Side-chain replacements in a nanobody against a YchJ-like protein

The nanobody covered a surface of helices, loops and strands on the YchJ-like middle NTF2-like domain-containing protein from Legionellales. An acidic stretch of helix and loop lay beside a cluster of aromatic side chains, with the target's C-terminal strand nearby. All structures were computed, and changes in binding were judged from those predictions rather than measured by experiment.

Target sequence: MMCPCCSSKTYDACCKSYLDGKQIPPTAEALMRSRYTAYSLANINYIADTMKEQALEGFDSKDAKAWAEQVQWQKLDVLNSHEQEDRATVEFRAYYVYNGKLQVMQENSVFRRILGRWYYIGTA

Starting nanobody sequence: QVQLVESGGGLVQAGGSLRLSCAASGLTSGISRMGWFRQAPGKEREFVAAIRWTGSTEYADSVKGRFTISRDNSKNTQYLQMNSLKPEDTAVYYCAARTFFSRSLTEEFAYWGQGTQVTVSS

Computed backbone of the complex, before any changes:
Amino acid sequence: MMCPCCSSKTYDACCKSYLDGKQIPPTAEALMRSRYTAYSLANINYIADTMKEQALEGFDSKDAKAWAEQVQWQKLDVLNSHEQEDRATVEFRAYYVYNGKLQVMQENSVFRRILGRWYYIGTA
Amino acid sequence: QVQLVESGGGLVQAGGSLRLSCAASGLTSGISRMGWFRQAPGKEREFVAAIRWTGSTEYADSVKGRFTISRDNSKNTQYLQMNSLKPEDTAVYYCAARTFFSRSLTEEFAYWGQGTQVTVSS
Repeated sequence: MMCPCCSSKTYDACCKSYLDGKQIPPTAEALMRSRYTAYSLANINYIADTMKEQALEGFDSKDAKAWAEQVQWQKLDVLNSHEQEDRATVEFRAYYVYNGKLQVMQENSVFRRILGRWYYIGTA
Repeated sequence: QVQLVESGGGLVQAGGSLRLSCAASGLTSGISRMGWFRQAPGKEREFVAAIRWTGSTEYADSVKGRFTISRDNSKNTQYLQMNSLKPEDTAVYYCAARTFFSRSLTEEFAYWGQGTQVTVSS
């Protein structure tokens, strides 16, 4: 099956090893793509495990899982990616269907590398 | 980009009621929490109430039993029913929201309305 993150790779060759915890994403973009894939599979544990700092405040795993299970993910476009040392931004557009209506979400996400691992911190 | 527009504010006598509405428009991108904050002159902005996408609610102690928050996910709209209003409830009320994907670097809520004035006279 093709990877949900729209990398043009199969799931097994793209996000699977990250979601399974067998490898860590080597870049912020790889992390962002893996988090999109995790949402598309309602794997909220991975979402929670890849957040640090302010991103965790107010996050509720049950809430996120209930929502993710009702959404039909369509497409992910990575628009821009900038990485310098332990800081990164990834701008993306996600397309999903909820209640029969197409929704389009665009975010410029901020990431930090902490002890060799990238984490989602919030939106710029 | 999500835009939040408040309505329903105004002047009311103590003991009265008001119903605030907040509609989200633009990219309606999976709003996980919606809420209300208020700011009286010379005071810090304070939390009033919030509601999660699943309907779970939270209230500040000062409004419990008097205020009720609700949301209609199909309309991306939340409502704050304010009963038994007191002069101390006088403030600008701000609608706030966060999505499942995003969180502001400085605040839990990434999106804010312009505010609506609520004035409670004695």

Residues were numbered sequentially along each chain, not by an antibody scheme. In the starting model, the binder's CDR3 set Phe100 and Phe101 among the target's aromatic residues, CDR2 lay against target Asp63, and CDR1 reached the strand around target Met105. Each design was made from, and compared with, the best one so far, called the parent.

The first replacement, E108D in CDR3, was expected to make little difference. Binder Glu108 only grazed target Glu57 and Gly58, and the shorter aspartate was similarly peripheral beside target Gln54 and Glu57. The charge stayed the same and neither side chain made a firm contact, which may explain the tie. The starting design remained the parent.

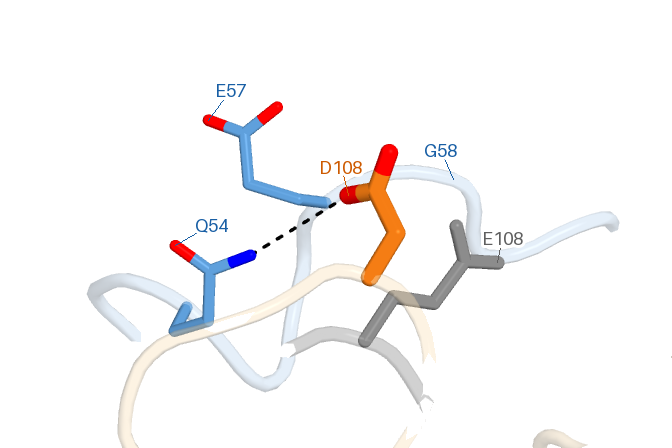
E108D beside target Gln54, Glu57 and Gly58, with the old side chain gray, the new one orange and target residues blue. Each close-up shows one of several predicted models, with close polar atoms joined by dashes; the description keeps to bonds found in a majority of the models.

G30I and S32I in CDR1, made together with T54Q in CDR2, were expected to hurt. In the parent, binder Gly30 and Ser32 lay at the fringe of the contact, while Thr54 hydrogen-bonded to target Asp63 through both backbone and side chain. The variant could not be placed reliably. All three replacements added bulk, so crowding was plausible, but none could be blamed alone. They were dropped.

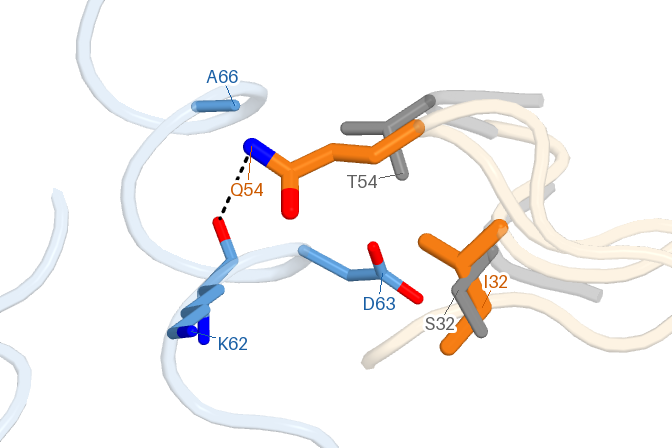
T54Q and S32I with target Lys62, Asp63 and Ala66.

F100E in CDR3 was expected to hurt and was not kept. Binder Phe100 had rested against target Asp63, Ala64 and Trp67, with its backbone hydrogen-bonded to target Tyr39. No dependable pose emerged with glutamate, which probably gave up the ring's packing while bringing a negative charge close to target Asp63.

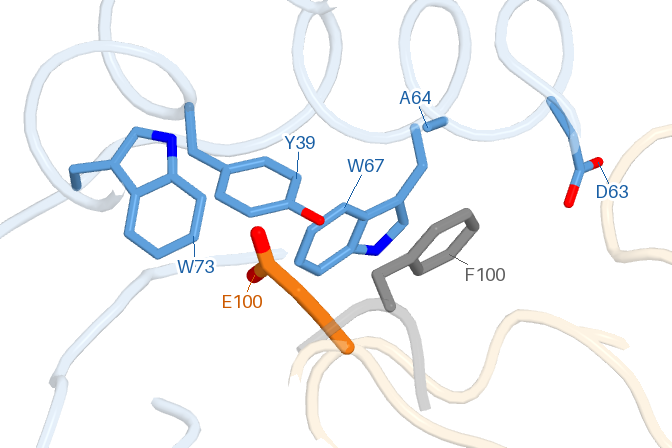
F100E laid onto the parent's pose, with target Tyr39, Asp63, Ala64, Trp67 and Trp73.

The next design put leucine at the same position, F100L, and this too was expected to hurt. Leucine preserved the hydrophobic character, yet the binder's placement was again uncertain. Taken with the glutamate result, this suggested that the surface at target Ala64 and Trp67 favored a broad, flat ring. Binder Phe100 stayed.

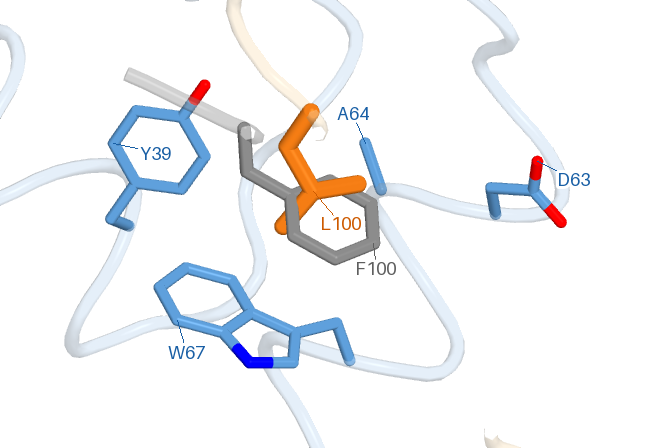
F100L with target Tyr39, Asp63, Ala64 and Trp67.

Reversing a charge in CDR1 with R33D was expected to hurt. Binder Arg33 had only brushed target Gly58, and the variant gave no trustworthy pose, so direct contacts explained little. Repulsion from target Glu57, Asp60 and Asp63 was a reasonable inference. The parent was unchanged.

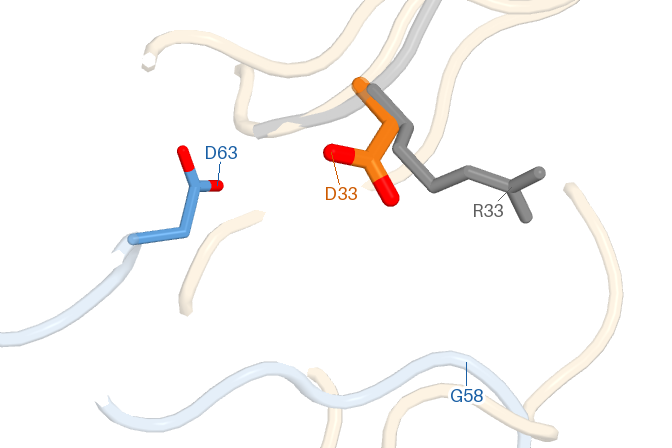
R33D laid onto the parent's pose, with target Gly58 and Asp63.

T54S in CDR2 was expected to help. Serine kept the side-chain hydrogen bond to target Asp63 but lost threonine's backbone bond and packing there. Elsewhere, binder Arg98 took over from Arg52 in bonding to the backbone of target Gly58. The hydroxyl seemed to be the useful part, and removing the methyl group may have let the loops settle differently. This design became the parent.

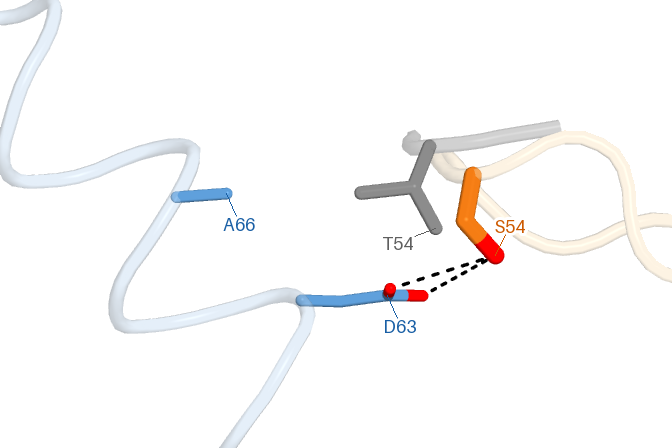
T54S with target Asp63 and Ala66.

R103Q in CDR3 was expected to help greatly. In the parent, binder Arg103 lay against target Ala55, Phe59 and Tyr120, and its backbone hydrogen-bonded to target Tyr120 and Thr123. Glutamine retained all but the Phe59 contact, and binder Arg98 gained a bond to the backbone of target Ala55. Arg103 had no salt bridge in this parent, so a smaller, neutral residue may have been easier to bury there. The replacement was carried forward.

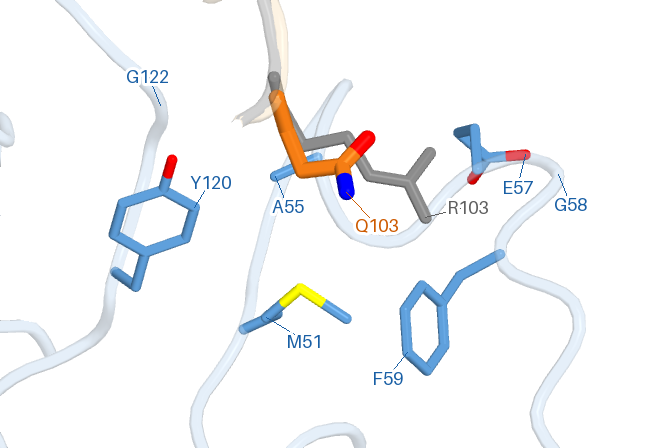
R103Q with target Met51, Ala55, Glu57, Gly58, Phe59, Tyr120 and Gly122.

A design combining G30N in CDR1 with L105Q and E108R in CDR3 was expected to help. Binder Gln105 kept leucine's packing against target Val110, Ile121 and Gly122, and its amide added a hydrogen bond to the backbone of target Thr123. Binder positions 30 and 108 remained marginal contacts, although Arg108 brought a charge suited to the acidic stretch. Salt bridges also appeared from binder Arg33 to target Asp60 and from binder Arg52 to target Asp63. The credit could not be divided, and all three replacements entered the parent.

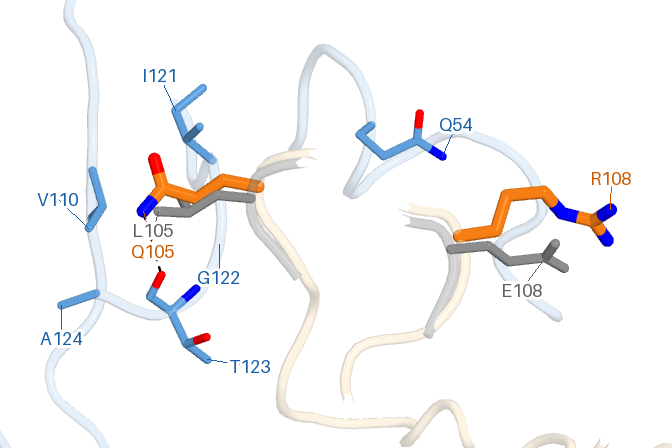
L105Q and E108R with target Gln54, Val110, Ile121, Gly122, Thr123 and Ala124.

Little change was expected from T106H in CDR3. Threonine and histidine both just skimmed target Gln54, so the ring found nothing new to engage. The salt bridge from binder Arg33 to target Asp60 disappeared without evident cost. The parent kept Thr106.

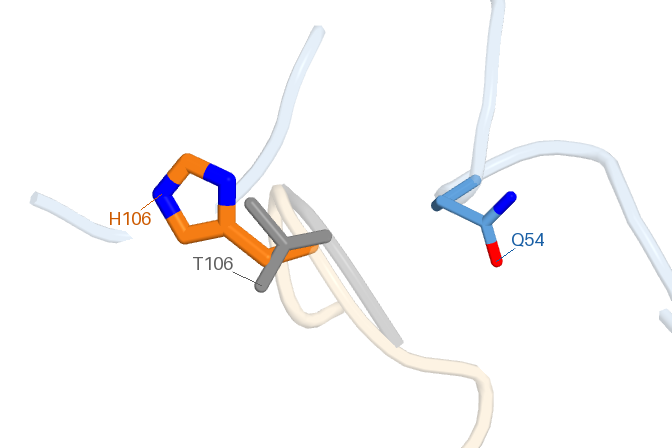
T106H beside target Gln54.

R52H and W53Y in CDR2, with Q103V in CDR3, were expected to be about neutral together. Binder His52 lost arginine's salt bridges to target Asp60 and Asp63. Binder Tyr53 preserved most of tryptophan's packing and its hydrogen bond to target Tyr98, adding another to target Gln70. Binder Val103 still lay against target Ala55 and Tyr120 but lost the backbone bond to the latter. Gains and losses may have cancelled, and the design was set aside.

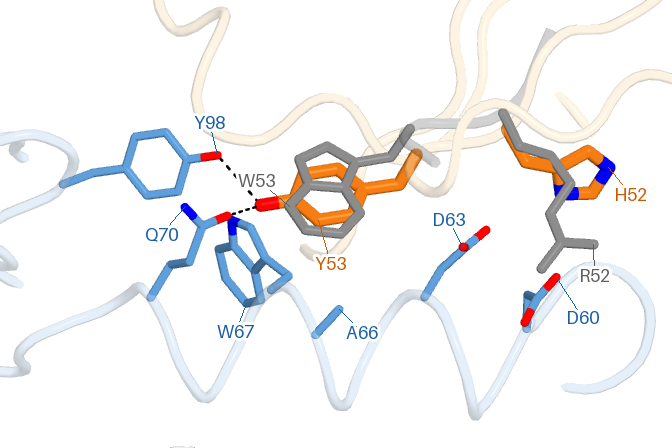
W53Y and R52H with target Asp60, Asp63, Ala66, Trp67, Gln70 and Tyr98.

S32H in CDR1 was expected to hurt badly. Binder Ser32 had scarcely reached target Asp60 and Asp63, whereas histidine pressed against both and against target Phe59. Binder Arg33 lost its salt bridge, but that had happened before without harm. The added contacts may instead have reflected crowding in a space suited to a small residue. Serine was retained.

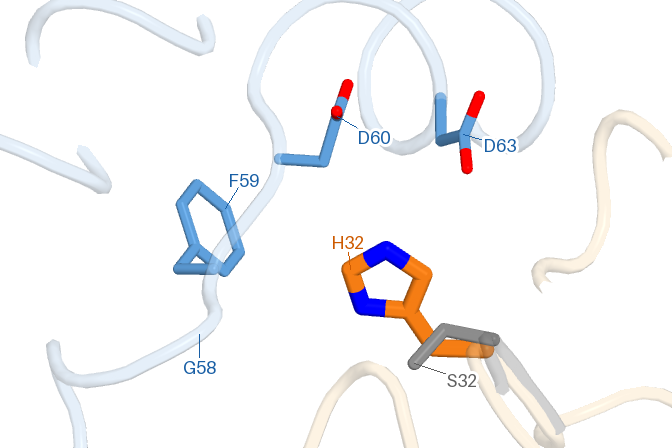
S32H with target Gly58, Phe59, Asp60 and Asp63.

R33M in CDR1 was expected to help. In this parent, binder Arg33 bonded to the backbone of target Gly58 and formed a salt bridge with target Asp60. Methionine simply rested against Gly58, while binder Arg52 picked up the backbone bond and gave up its salt bridge to target Asp63. Alongside R33D, this suggested that the position accepted a long neutral chain, needed no positive charge and disfavored a negative one. The Met33 design became the parent.

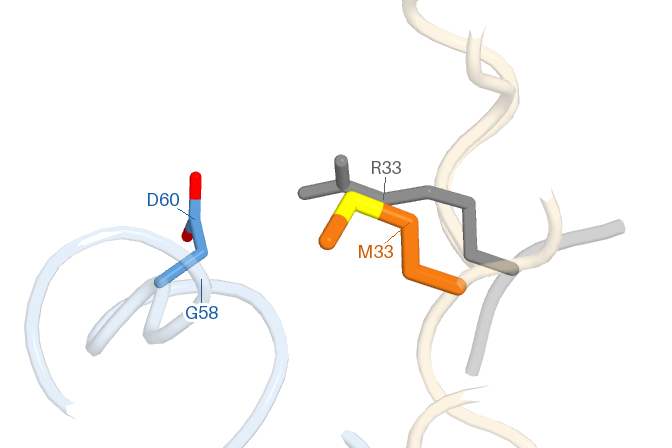
R33M with target Gly58 and Asp60.

The CDR2 replacement W53I was expected to hurt severely. Binder Trp53 had spread across target Asp63, Ala66, Trp67 and Gln70 and hydrogen-bonded to target Tyr98. Isoleucine reached only Asp63, the pose shifted, and binder Ser29 and Ser54 lost hydrogen bonds. Since tyrosine had been tolerated in combination, the site appeared to favor an aromatic ring carrying a hydrogen-bonding group. Tryptophan stayed.

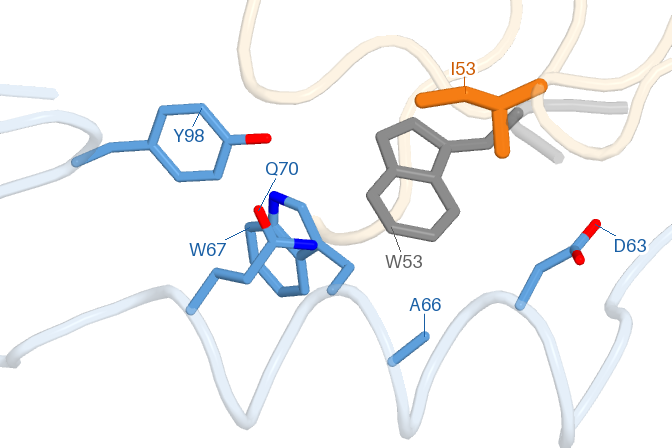
W53I with target Asp63, Ala66, Trp67, Gln70 and Tyr98.

R108T in CDR3 was expected to hurt. Binder Arg108 had hovered near target Gln54, Ala55, Glu57 and Gly58. Threonine made a definite hydrogen bond to Gln54, but binder Met33 and Arg52 lost their contacts with target Gly58. That rearrangement, or the loss of positive charge near target Glu57, may have outweighed the new bond. The replacement was discarded.

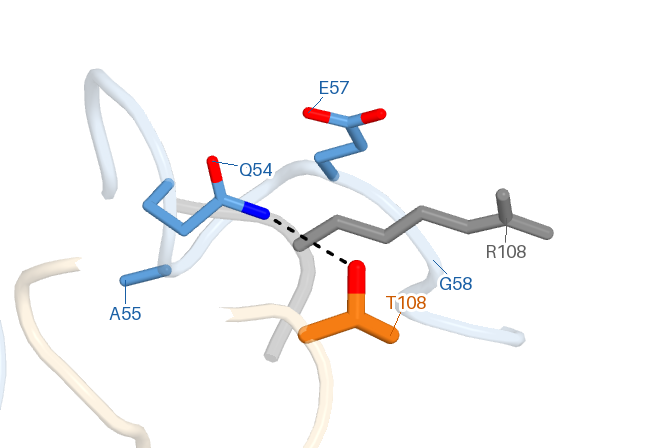
R108T with target Gln54, Ala55, Glu57 and Gly58.

Taken together, R98Y, F101L and E107N in CDR3 were expected to hurt. Binder Tyr98 kept much of arginine's contact with target Ala55, Gly58 and Phe59, though without the charge. Binder Leu101 stayed in the aromatic cluster, losing target Tyr36 and Phe92 and gaining Tyr96, while binder position 107 remained peripheral. The missing charge at 98 or the missing ring at 101 could have mattered, but neither was isolated. None was carried forward.

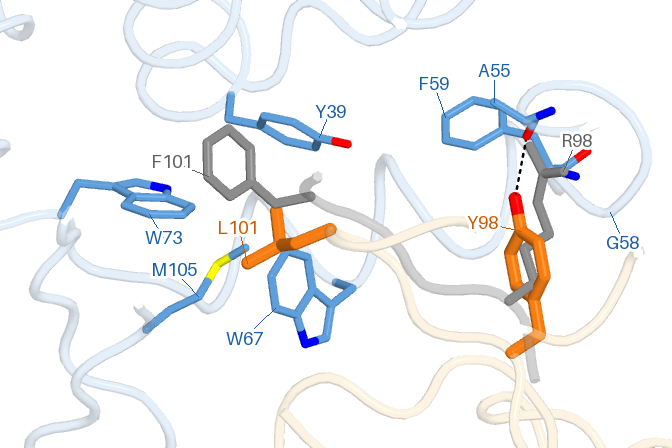
F101L and R98Y with target Tyr39, Ala55, Gly58, Phe59, Trp67, Trp73 and Met105.

Q105Y in CDR3 was expected to hurt greatly. In the current parent, binder Gln105 sat differently than when first introduced, tucked among target Arg35, Met51, Tyr119 and Tyr120 and hydrogen-bonded to target Thr50, Lys52 and Tyr120. Tyrosine lay instead against target Val110, Ile121 and Thr123, without those bonds. Its ring was probably too large for a niche that suited a slender amide. Glutamine was kept.

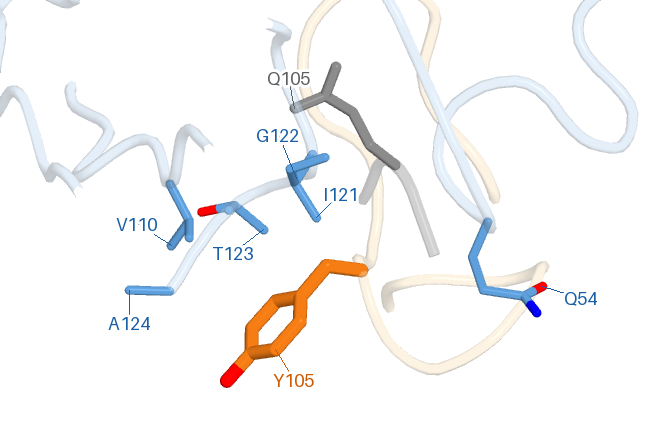
Q105Y with the parent laid onto the new pose, showing target Gln54, Val110, Ile121, Gly122, Thr123 and Ala124.

In CDR1, S29I was expected to hurt badly. Binder Ser29 had hydrogen-bonded to target Tyr96 through its side chain and to target Trp67 through its backbone, while touching target Tyr98. The variant had no reliable placement. Isoleucine lacked the hydroxyl and probably added more bulk than the site could take, and it was not kept.

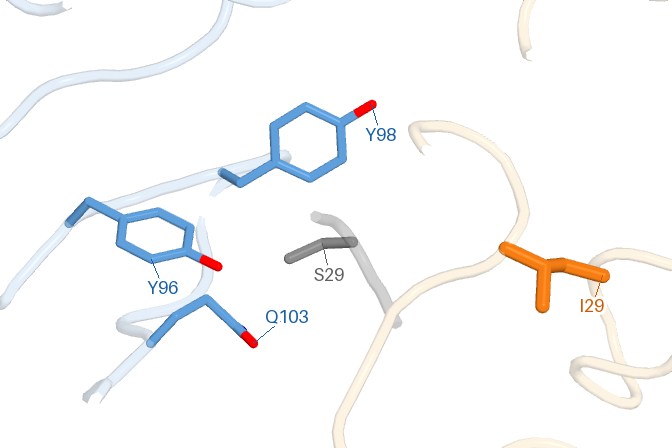
S29I laid onto the parent's pose, with target Tyr96, Tyr98 and Gln103.

The best design overall carried G30N, R33M, T54S, R103Q, L105Q and E108R. Together these were expected to help greatly relative to the start, and the interface was modelled with confidence.

Final nanobody sequence: QVQLVESGGGLVQAGGSLRLSCAASGLTSNISMMGWFRQAPGKEREFVAAIRWSGSTEYADSVKGRFTISRDNSKNTQYLQMNSLKPEDTAVYYCAARTFFSQSQTERFAYWGQGTQVTVSS

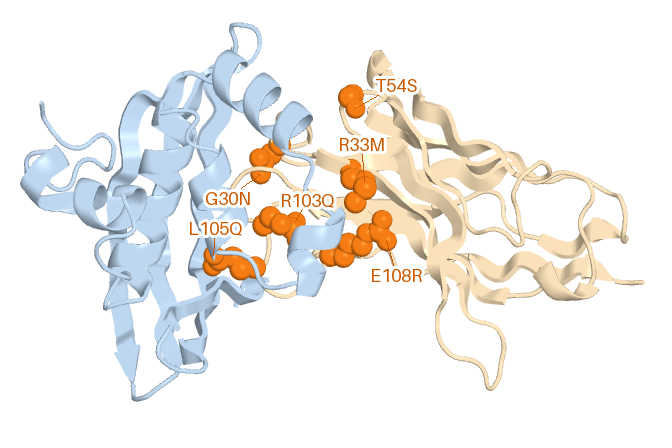
The final complex, with the target pale blue, the binder pale orange and side chains that differ from the start as orange spheres.

The predictions favored a binder that met the surface around target Trp67 with aromatic rings: phenylalanine at 100, a ring able to hydrogen-bond at 53 and, less certainly, phenylalanine at 101. Around these they favored small polar residues, with binder Ser29 bonding to target Tyr96, binder Ser54 bonding to target Asp63, and binder Ser32 leaving room at the acidic loop. In CDR3, neutral glutamine was preferred to arginine at 103, and glutamine at 105 supplied hydrogen bonds to the target's backbone.

The preferred charge depended on position. Arginine was favored over threonine at binder position 108, and binder Arg98 held the backbone of target Ala55 and Gly58, yet methionine was favored at 33 even at the cost of a salt bridge. The predictions argued against acidic residues at binder positions 33 and 100, aliphatic substitutes for the rings at 53 and 100, and added bulk at 29, 32 and 105.